A nanobody against clostridial RNA polymerase subunit sigma-70

The starting design is a 112-residue nanobody that sits against a helical face of RNA polymerase subunit sigma-70 from Clostridia; the target sequence may represent just one domain. None of these binders has been made or tested, and all structures and binding effects are computed predictions.

Target: MKKEDLRGKKYLESLLWYGTEIGEKTAELAYWQAAGGYSSGTSEADEILEREVELERLIRTLTQKKLDATRMIDEIQDPVARAVLRRRYILGDTWAKVAESCGGMSERNAHYVHDIALFDFEKIFTEE

Starting design: EVQLVESGGGLVQAGGSLRLSCVASGIISDDSIMAWYRQPPGNERDWVATIIVTLTQYADSVKGRFTVSRDNAKNTLYLQMNSLEPEDTATYYCWDDDAKIWGQGTLVTVSS

Co-folded model of the target and the binder:
Amino acid sequence: MKKEDLRGKKYLESLLWYGTEIGEKTAELAYWQAAGGYSSGTSEADEILEREVELERLIRTLTQKKLDATRMIDEIQDPVARAVLRRRYILGDTWAKVAESCGGMSERNAHYVHDIALFDFEKIFTEE
Amino acid sequence: EVQLVESGGGLVQAGGSLRLSCVASGIISDDSIMAWYRQPPGNERDWVATIIVTLTQYADSVKGRFTVSRDNAKNTLYLQMNSLEPEDTATYYCWDDDAKIWGQGTLVTVSS
Repeated sequence: MKKEDLRGKKYLESLLWYGTEIGEKTAELAYWQAAGGYSSGTSEADEILEREVELERLIRTLTQKKLDATRMIDEIQDPVARAVLRRRYILGDTWAKVAESCGGMSERNAHYVHDIALFDFEKIFTEE
Repeated sequence: EVQLVESGGGLVQAGGSLRLSCVASGIISDDSIMAWYRQPPGNERDWVATIIVTLTQYADSVKGRFTVSRDNAKNTLYLQMNSLEPEDTATYYCWDDDAKIWGQGTLVTVSS
């Protein structure tokens, strides 16, 4: 089975952009929460509240997907594989940071461990 | 159990438009993450668009031409494809991230 055919790989890759969206939506939520005391009892106040609810749903949904992935990564028995996948896809670290944080390995070796870890993850992902 | 069935594919000339539908057999939550993928002939399945609640995301190759949307009352995910190019020729698949299932696919062929 080729690496590019792994459904788990595509699942994990989507998490990288979820992290960015969580950060942006959290900052926007804080902005609207601070603004919500102005002009109370108006249609603008109602729109602000509706936007806050939408942002909370987005943040919650994206965060739950990262938590689901964390649970699956934690089932992998190889501790180095777990660390590489967690750093890359949950924490959003660059490959340089992943390599440094996982025992100071080279970036090439981090990619090698990652490729093996994807097969470990696929086994868990398809069993779920 | 959810099953996904895509439809709306066909033959269209470059510059034309198509609207794909993906009907789910079960109830799709407002919060479900759904996506469109496509598989060009002889190639791997590529991501096209995702919808998360009200957030939409698109592959660079389709931004501005494709629009993903959903109608929760009809349990249906849509992909509106405008300004079609021959490079858009592919089998298009619907994906439900909560159920982790694919649809059967619908073929889109864009002729020059």

Residues are numbered sequentially along each chain, without an antibody numbering scheme. In the binder's CDR1, D31 forms a salt bridge with target R57, and I33 rests against target Y18, T61 and K65. CDR2 is largely nonpolar: I52 meets target Y18 and L62, V53 meets L58, and L55 lies along E21. In the same loop, T54 hydrogen-bonds to target E54 and Q57 leans on target W17. In CDR3, D97 and D98 both pair with target K65, while K100 lies against target F125. Framework R45 adds a backbone hydrogen bond to target K10.

Each trial mutates the working design, meaning the best one so far, and is compared with it.

Trial 1 makes I52L in CDR2, and the modelled interface deteriorates. The isoleucine sat against target Y18 and L62, whereas the variant has no reliable placement on the target. Leucine is equally large and hydrophobic but branches one carbon farther from the backbone, so shape probably matters here.

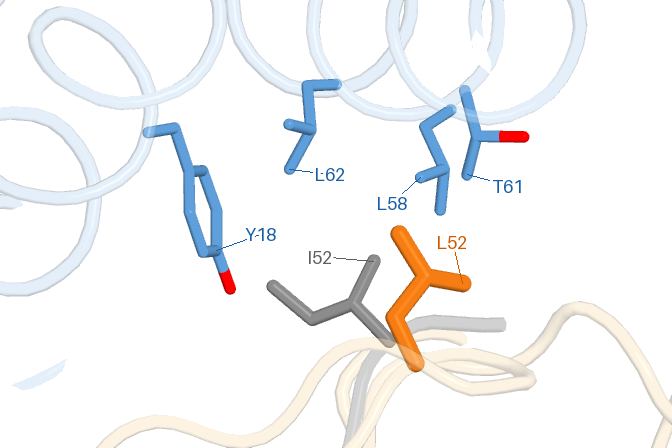
I52L beside target Y18, L58, T61 and L62, with the old side chain gray, the new one orange and target residues blue. These views use one predicted model apiece and draw its polar contacts as dashes; a bond that most other predictions lack is treated as absent in the text.

Trial 2, D31G in CDR1, is predicted to impair binding. Glycine removes the carboxylate that paired with target R57 and allows the backbone more freedom. Either could contribute, but the variant's position is too uncertain to tell.

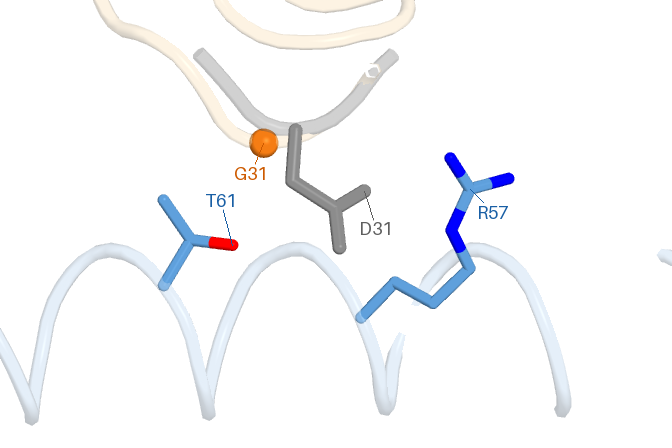
D31G laid onto the earlier design's pose, near target R57 and T61.

Trial 3 combines D31I/I33L in CDR1, and predicted affinity falls. Isoleucine cannot keep the salt bridge to target R57, and leucine reshapes the side chain that met target Y18, T61 and K65. No dependable pose emerges, and the two effects cannot be separated.

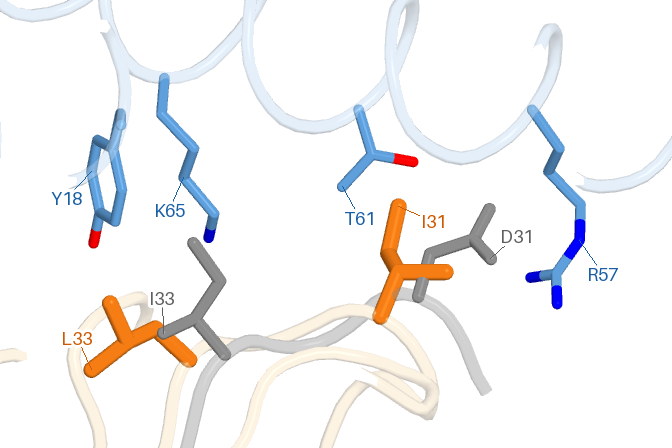
D31I/I33L with target Y18, R57, T61 and K65.

With D97K in CDR3, trial 4 sees the modelled interface deteriorate. The aspartate lay against target K65 and formed a salt bridge with it. Reversing the charge plausibly brings repulsion, although the model settles on no clear arrangement that would show this.

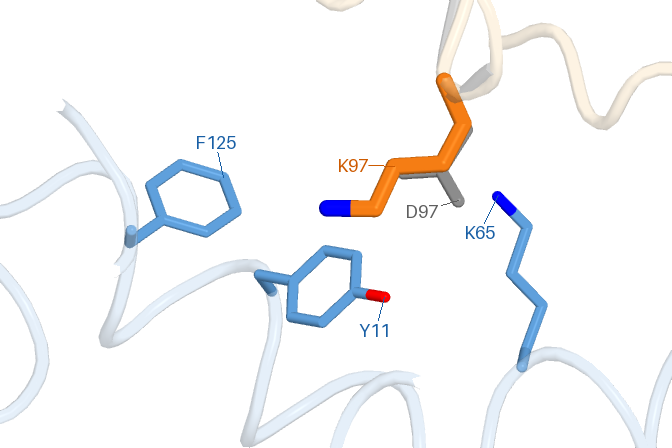
D97K superimposed on the earlier design's pose, with target Y11, K65 and F125.

Trial 5 pairs I52L with A99L, and predicted affinity drops. The binder's A99, in CDR3, had no consistent target contact, while I52 met target Y18 and L62. The docking is again uncertain. I52L was unfavorable alone, so all this says about A99L is that it does not rescue it.

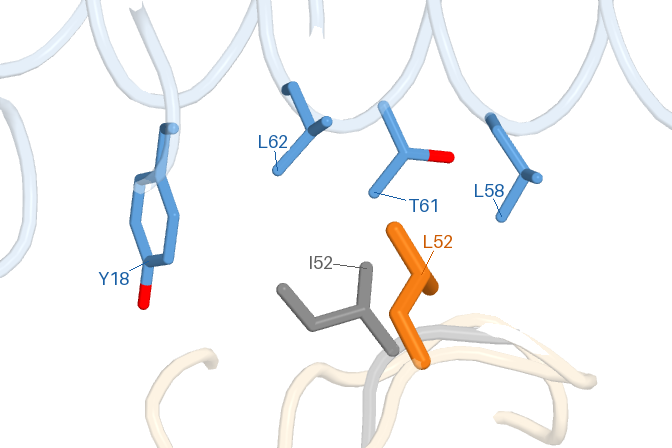
I52L among target Y18, L58, T61 and L62.

L55V, in trial 6, is predicted to weaken binding. This CDR2 leucine lay along target E21, whose side-chain carbons offer some nonpolar surface despite the charged tip. The shorter valine may lack the reach, though there is no trustworthy pose to confirm it.

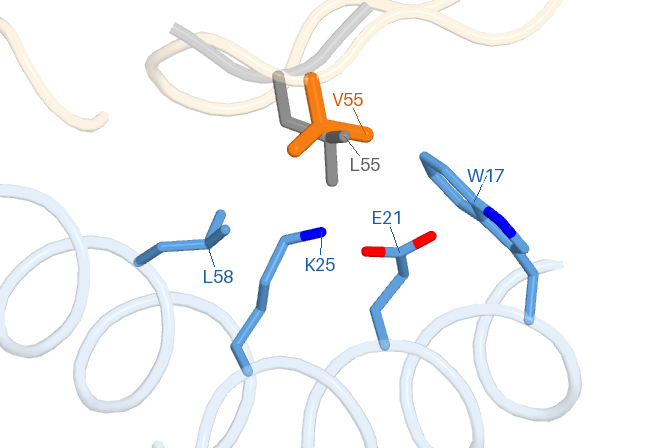
L55V near target W17, E21, K25 and L58.

Trial 7 introduces D30N/K100F, and the modelled interface deteriorates. In CDR1, D30 only grazed target R57, and asparagine removes its charge. In CDR3, K100 lay against target F125. Phenylalanine might seem a natural partner for that ring, but the variant is not placed with confidence, and either mutation could be responsible.

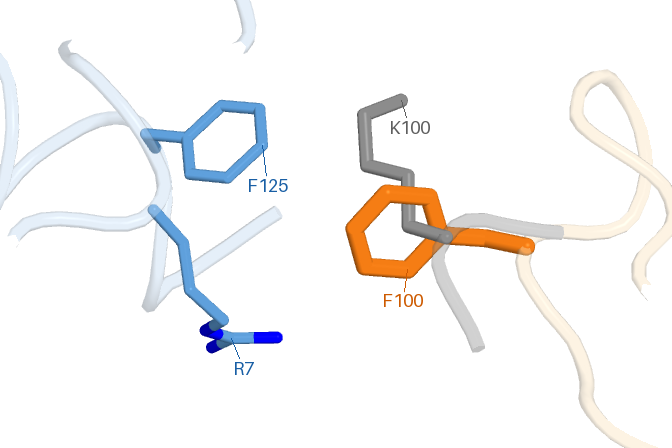
K100F with target R7 and F125.

Trial 8 tests I52V, and predicted affinity is about unchanged. Valine keeps target L62 and trades Y18 for W17 and L58. Elsewhere, binder K100 gains a backbone hydrogen bond to target R7, and framework W102 meets target R7 and K10. Valine shares isoleucine's branch next to the backbone, which may explain why it is tolerated where leucine is not. The working design keeps I52.

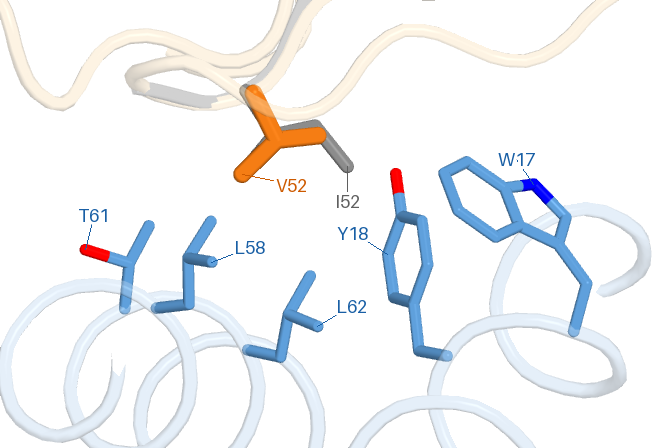
I52V surrounded by target W17, Y18, L58, T61 and L62.

In trial 9, I33W leaves predicted binding much as it was. The large CDR1 ring gives up target Y18, T61 and K65 and lies against K10 and Y11 instead. Binder W47, I52 and V53 pick up target K10, K65 and T61, respectively. The gains seem to balance the losses, and the mutation is not kept.

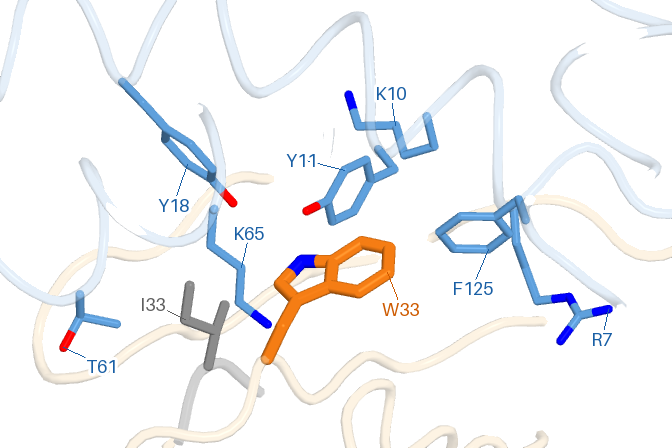
I33W with target residues including K10, Y11, Y18, T61 and K65.

Trial 10 makes Q57R in CDR2, which is predicted to impair binding. Glutamine rested on target W17. Arginine can stack on aromatic rings and pair with acids such as target E21, yet this variant finds no convincing pose. The earlier contact does not explain why.

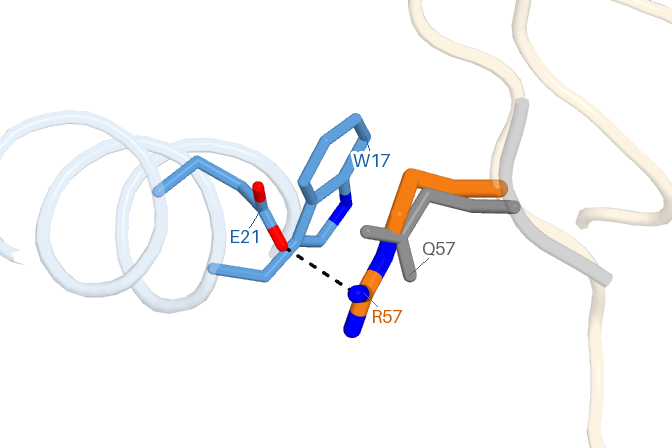
Q57R beside target W17 and E21.

Trial 11 makes D97E, and the modelled interface improves. One carbon longer, this CDR3 acid leaves its salt bridge with target K65 and lies against target Y11. Binder W47 gains target K10, L55 gains L58, and W102 gains R7. Meanwhile, binder I33 loses target T61, I52 loses Y18, and T54 no longer nestles against E54. The benefit may come from this broader resettling, with D98 still available to pair with target K65. D97E enters the working design.

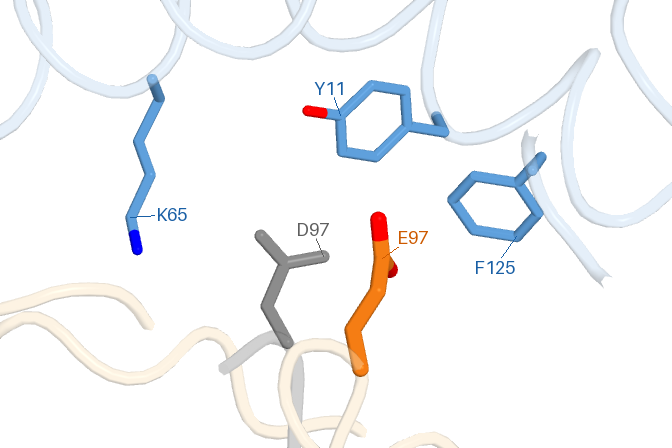
D97E with target Y11, K65 and F125.

With I33V in trial 12, predicted affinity rises sharply. By now this CDR1 isoleucine touches only target K65, and valine keeps that contact with one carbon fewer. The hydrogen bond from binder T54 to target E54 disappears. These changes do not explain so large a gain. Valine may suit the arrangement that followed D97E, but tryptophan was tolerated earlier, so smaller is not simply better. I33V is carried forward.

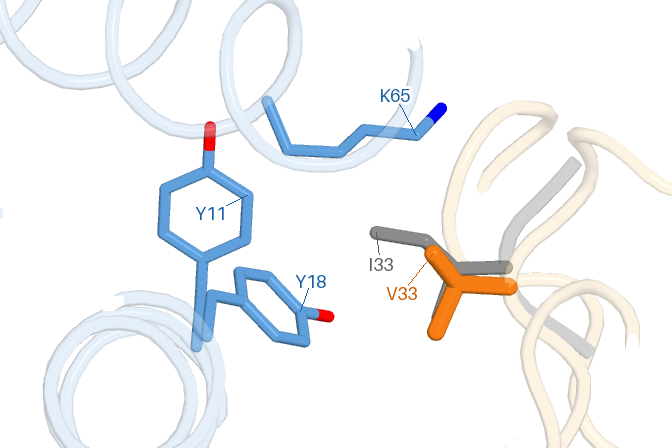
I33V near target Y11, Y18 and K65.

Trial 13, S32D/V53L, is predicted to improve binding. In CDR1, the serine had no regular target contact, and the aspartate just brushes target K65. In CDR2, leucine retains valine's contacts with target L58 and T61 and extends to R57. Added nonpolar coverage and an acid near a lysine could both help, and neither is tested alone. The gain comes even though binder D98 now approaches the like-charged target D68, and K100 loses a hydrogen bond to the backbone of target F125. Both mutations join the working design.

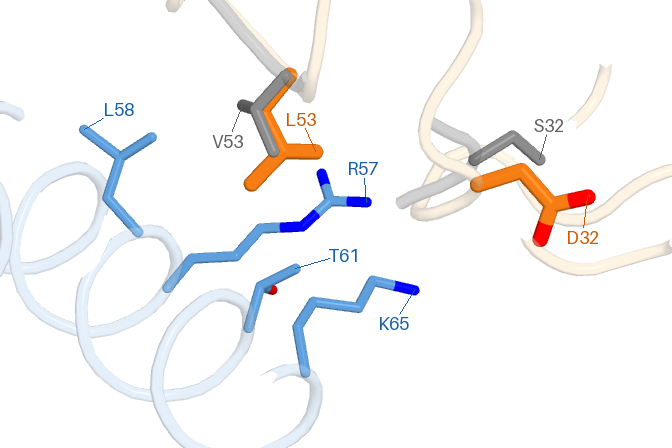
S32D/V53L with target R57, L58, T61 and K65.

Trial 14 brings M34L/K100R, and the modelled interface holds about level. Position 34, in CDR1, makes no lasting target contact with either side chain. In CDR3, lysine lay against target F125 and E128; arginine stays on F125 and hydrogen-bonds to its backbone, but lets go of E128. The exchange offers no clear advantage, and neither mutation is retained.

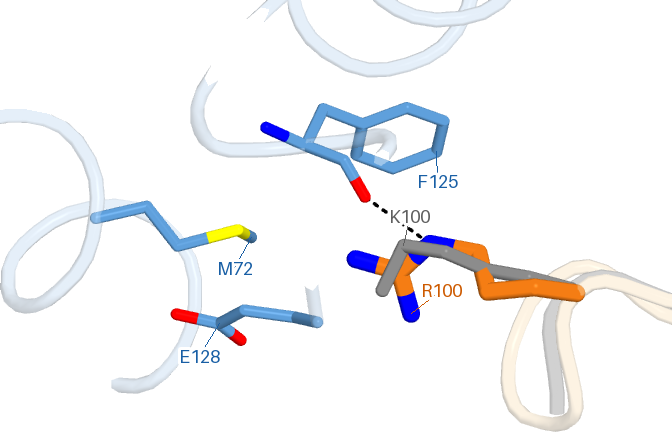
K100R beside target M72, F125 and E128.

Under L55K/K100R in trial 15, predicted affinity falls steeply. The CDR2 leucine had come to span target W17, E21, L58 and L62, and lysine keeps only W17. Binder R100 again lies on target F125 and bonds to its backbone. The whole pose shifts: binder V33 loses target K65, I52 loses T61 and L62, L53 moves onto W17, and D46 nears another acid, target D5. Since K100R was tolerated alongside M34L, the likelier cause is the charge that L55K brings to a largely hydrophobic patch.

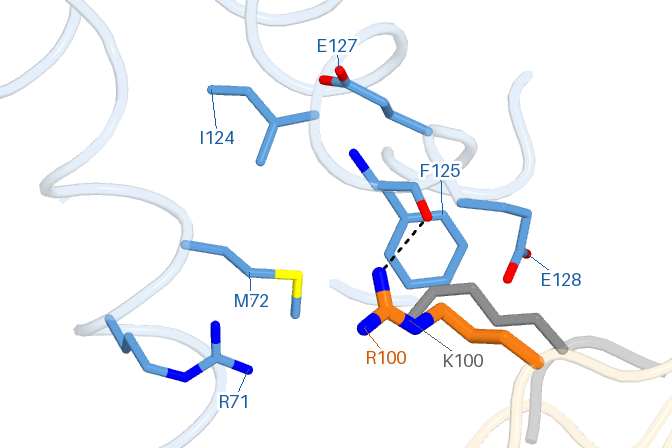
K100R with target residues including M72, I124, F125 and E128.

Trial 16 takes K100R alone, and predicted binding scarcely changes. Where lysine rested on target F125 and E128, arginine rests on F125 and hydrogen-bonds to the backbone of both. Such bonds may add little when they merely replace bonds to water. The result also points to L55K as the source of the previous decline. The working design keeps K100.

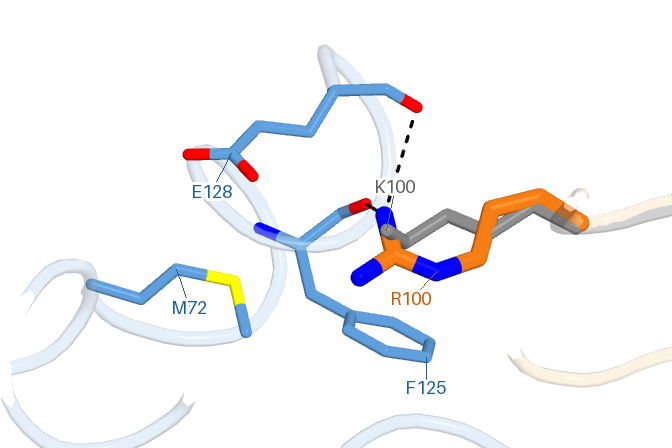
K100R next to target M72, F125 and E128.

Trial 17 puts D31Y/D32W into CDR1, and the modelled interface deteriorates. Tyrosine preserves the contact with target T61 and the backbone hydrogen bond to target K65, but loses the salt bridge to R57. Tryptophan gives up the light touch on K65 and finds no stable partner. Binder D98 is no longer close to target D68, but any relief is insufficient. Losing the salt bridge would fit the earlier results at position 31, though the two mutations are not separated.

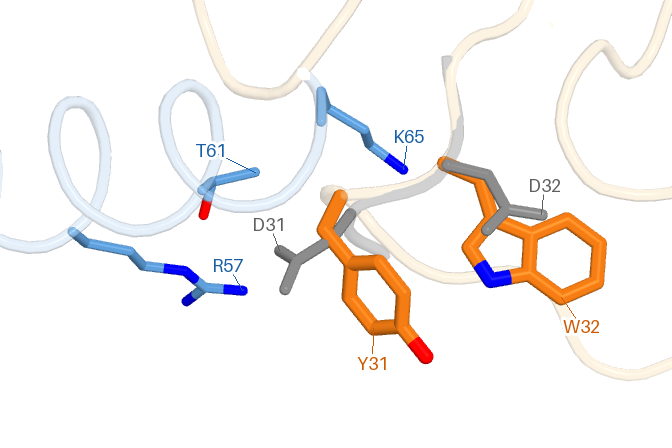
D31Y/D32W with target R57, T61 and K65.

In trial 18, T50I in CDR2 is predicted to impair binding. Threonine and isoleucine both lie against target W17, so the contacts do not account for the difference. The extra bulk or the missing hydroxyl may be responsible.

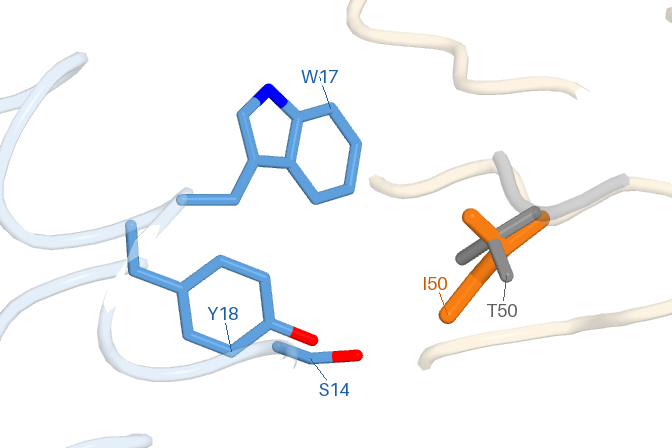
T50I near target S14, W17 and Y18.

The best design overall is the one from trial 13, carrying S32D/I33V/V53L/D97E. Its modelled interface is confidently placed and greatly improved over the start.

Final design: EVQLVESGGGLVQAGGSLRLSCVASGIISDDDVMAWYRQPPGNERDWVATIILTLTQYADSVKGRFTVSRDNAKNTLYLQMNSLEPEDTATYYCWDEDAKIWGQGTLVTVSS

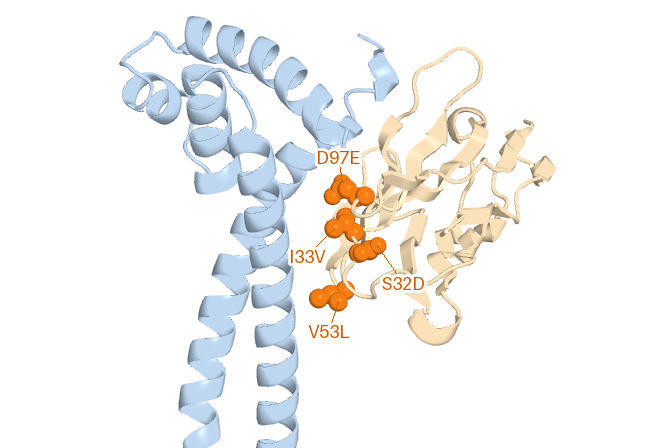
The final complex, with the target pale blue, the binder pale orange and side chains that differ from the start as orange spheres.

The predictions favor a binder whose CDR2 covers target W17, L58, T61 and L62 with well-fitted nonpolar side chains. That means isoleucine or valine at binder position 52 and leucine at 55, with L53 reaching toward target R57. Binder T50 and Q57 flank target W17 and fare better than the larger replacements tried.

Around this patch, the predictions favor acids facing the target's basic residues: D31 for R57, and D98 for K65, with D32 close by. Glutamate at binder position 97, against target Y11, and valine at 33, against target K65, are the individually demonstrated gains in the models. At the other end of the site, either lysine or arginine at position 100 suits target F125, while binder W47, W95 and W102 cover target K10 and R7.

The changes to avoid, on these predictions, are leucine at 52, a shorter or charged side chain at 55, a positive charge at 57 or 97, isoleucine at 50, and loss of the acid at 31. Added bulk or extra hydrogen bonds bring no dependable computed benefit, and the clearest single gains come from adding or removing just one carbon.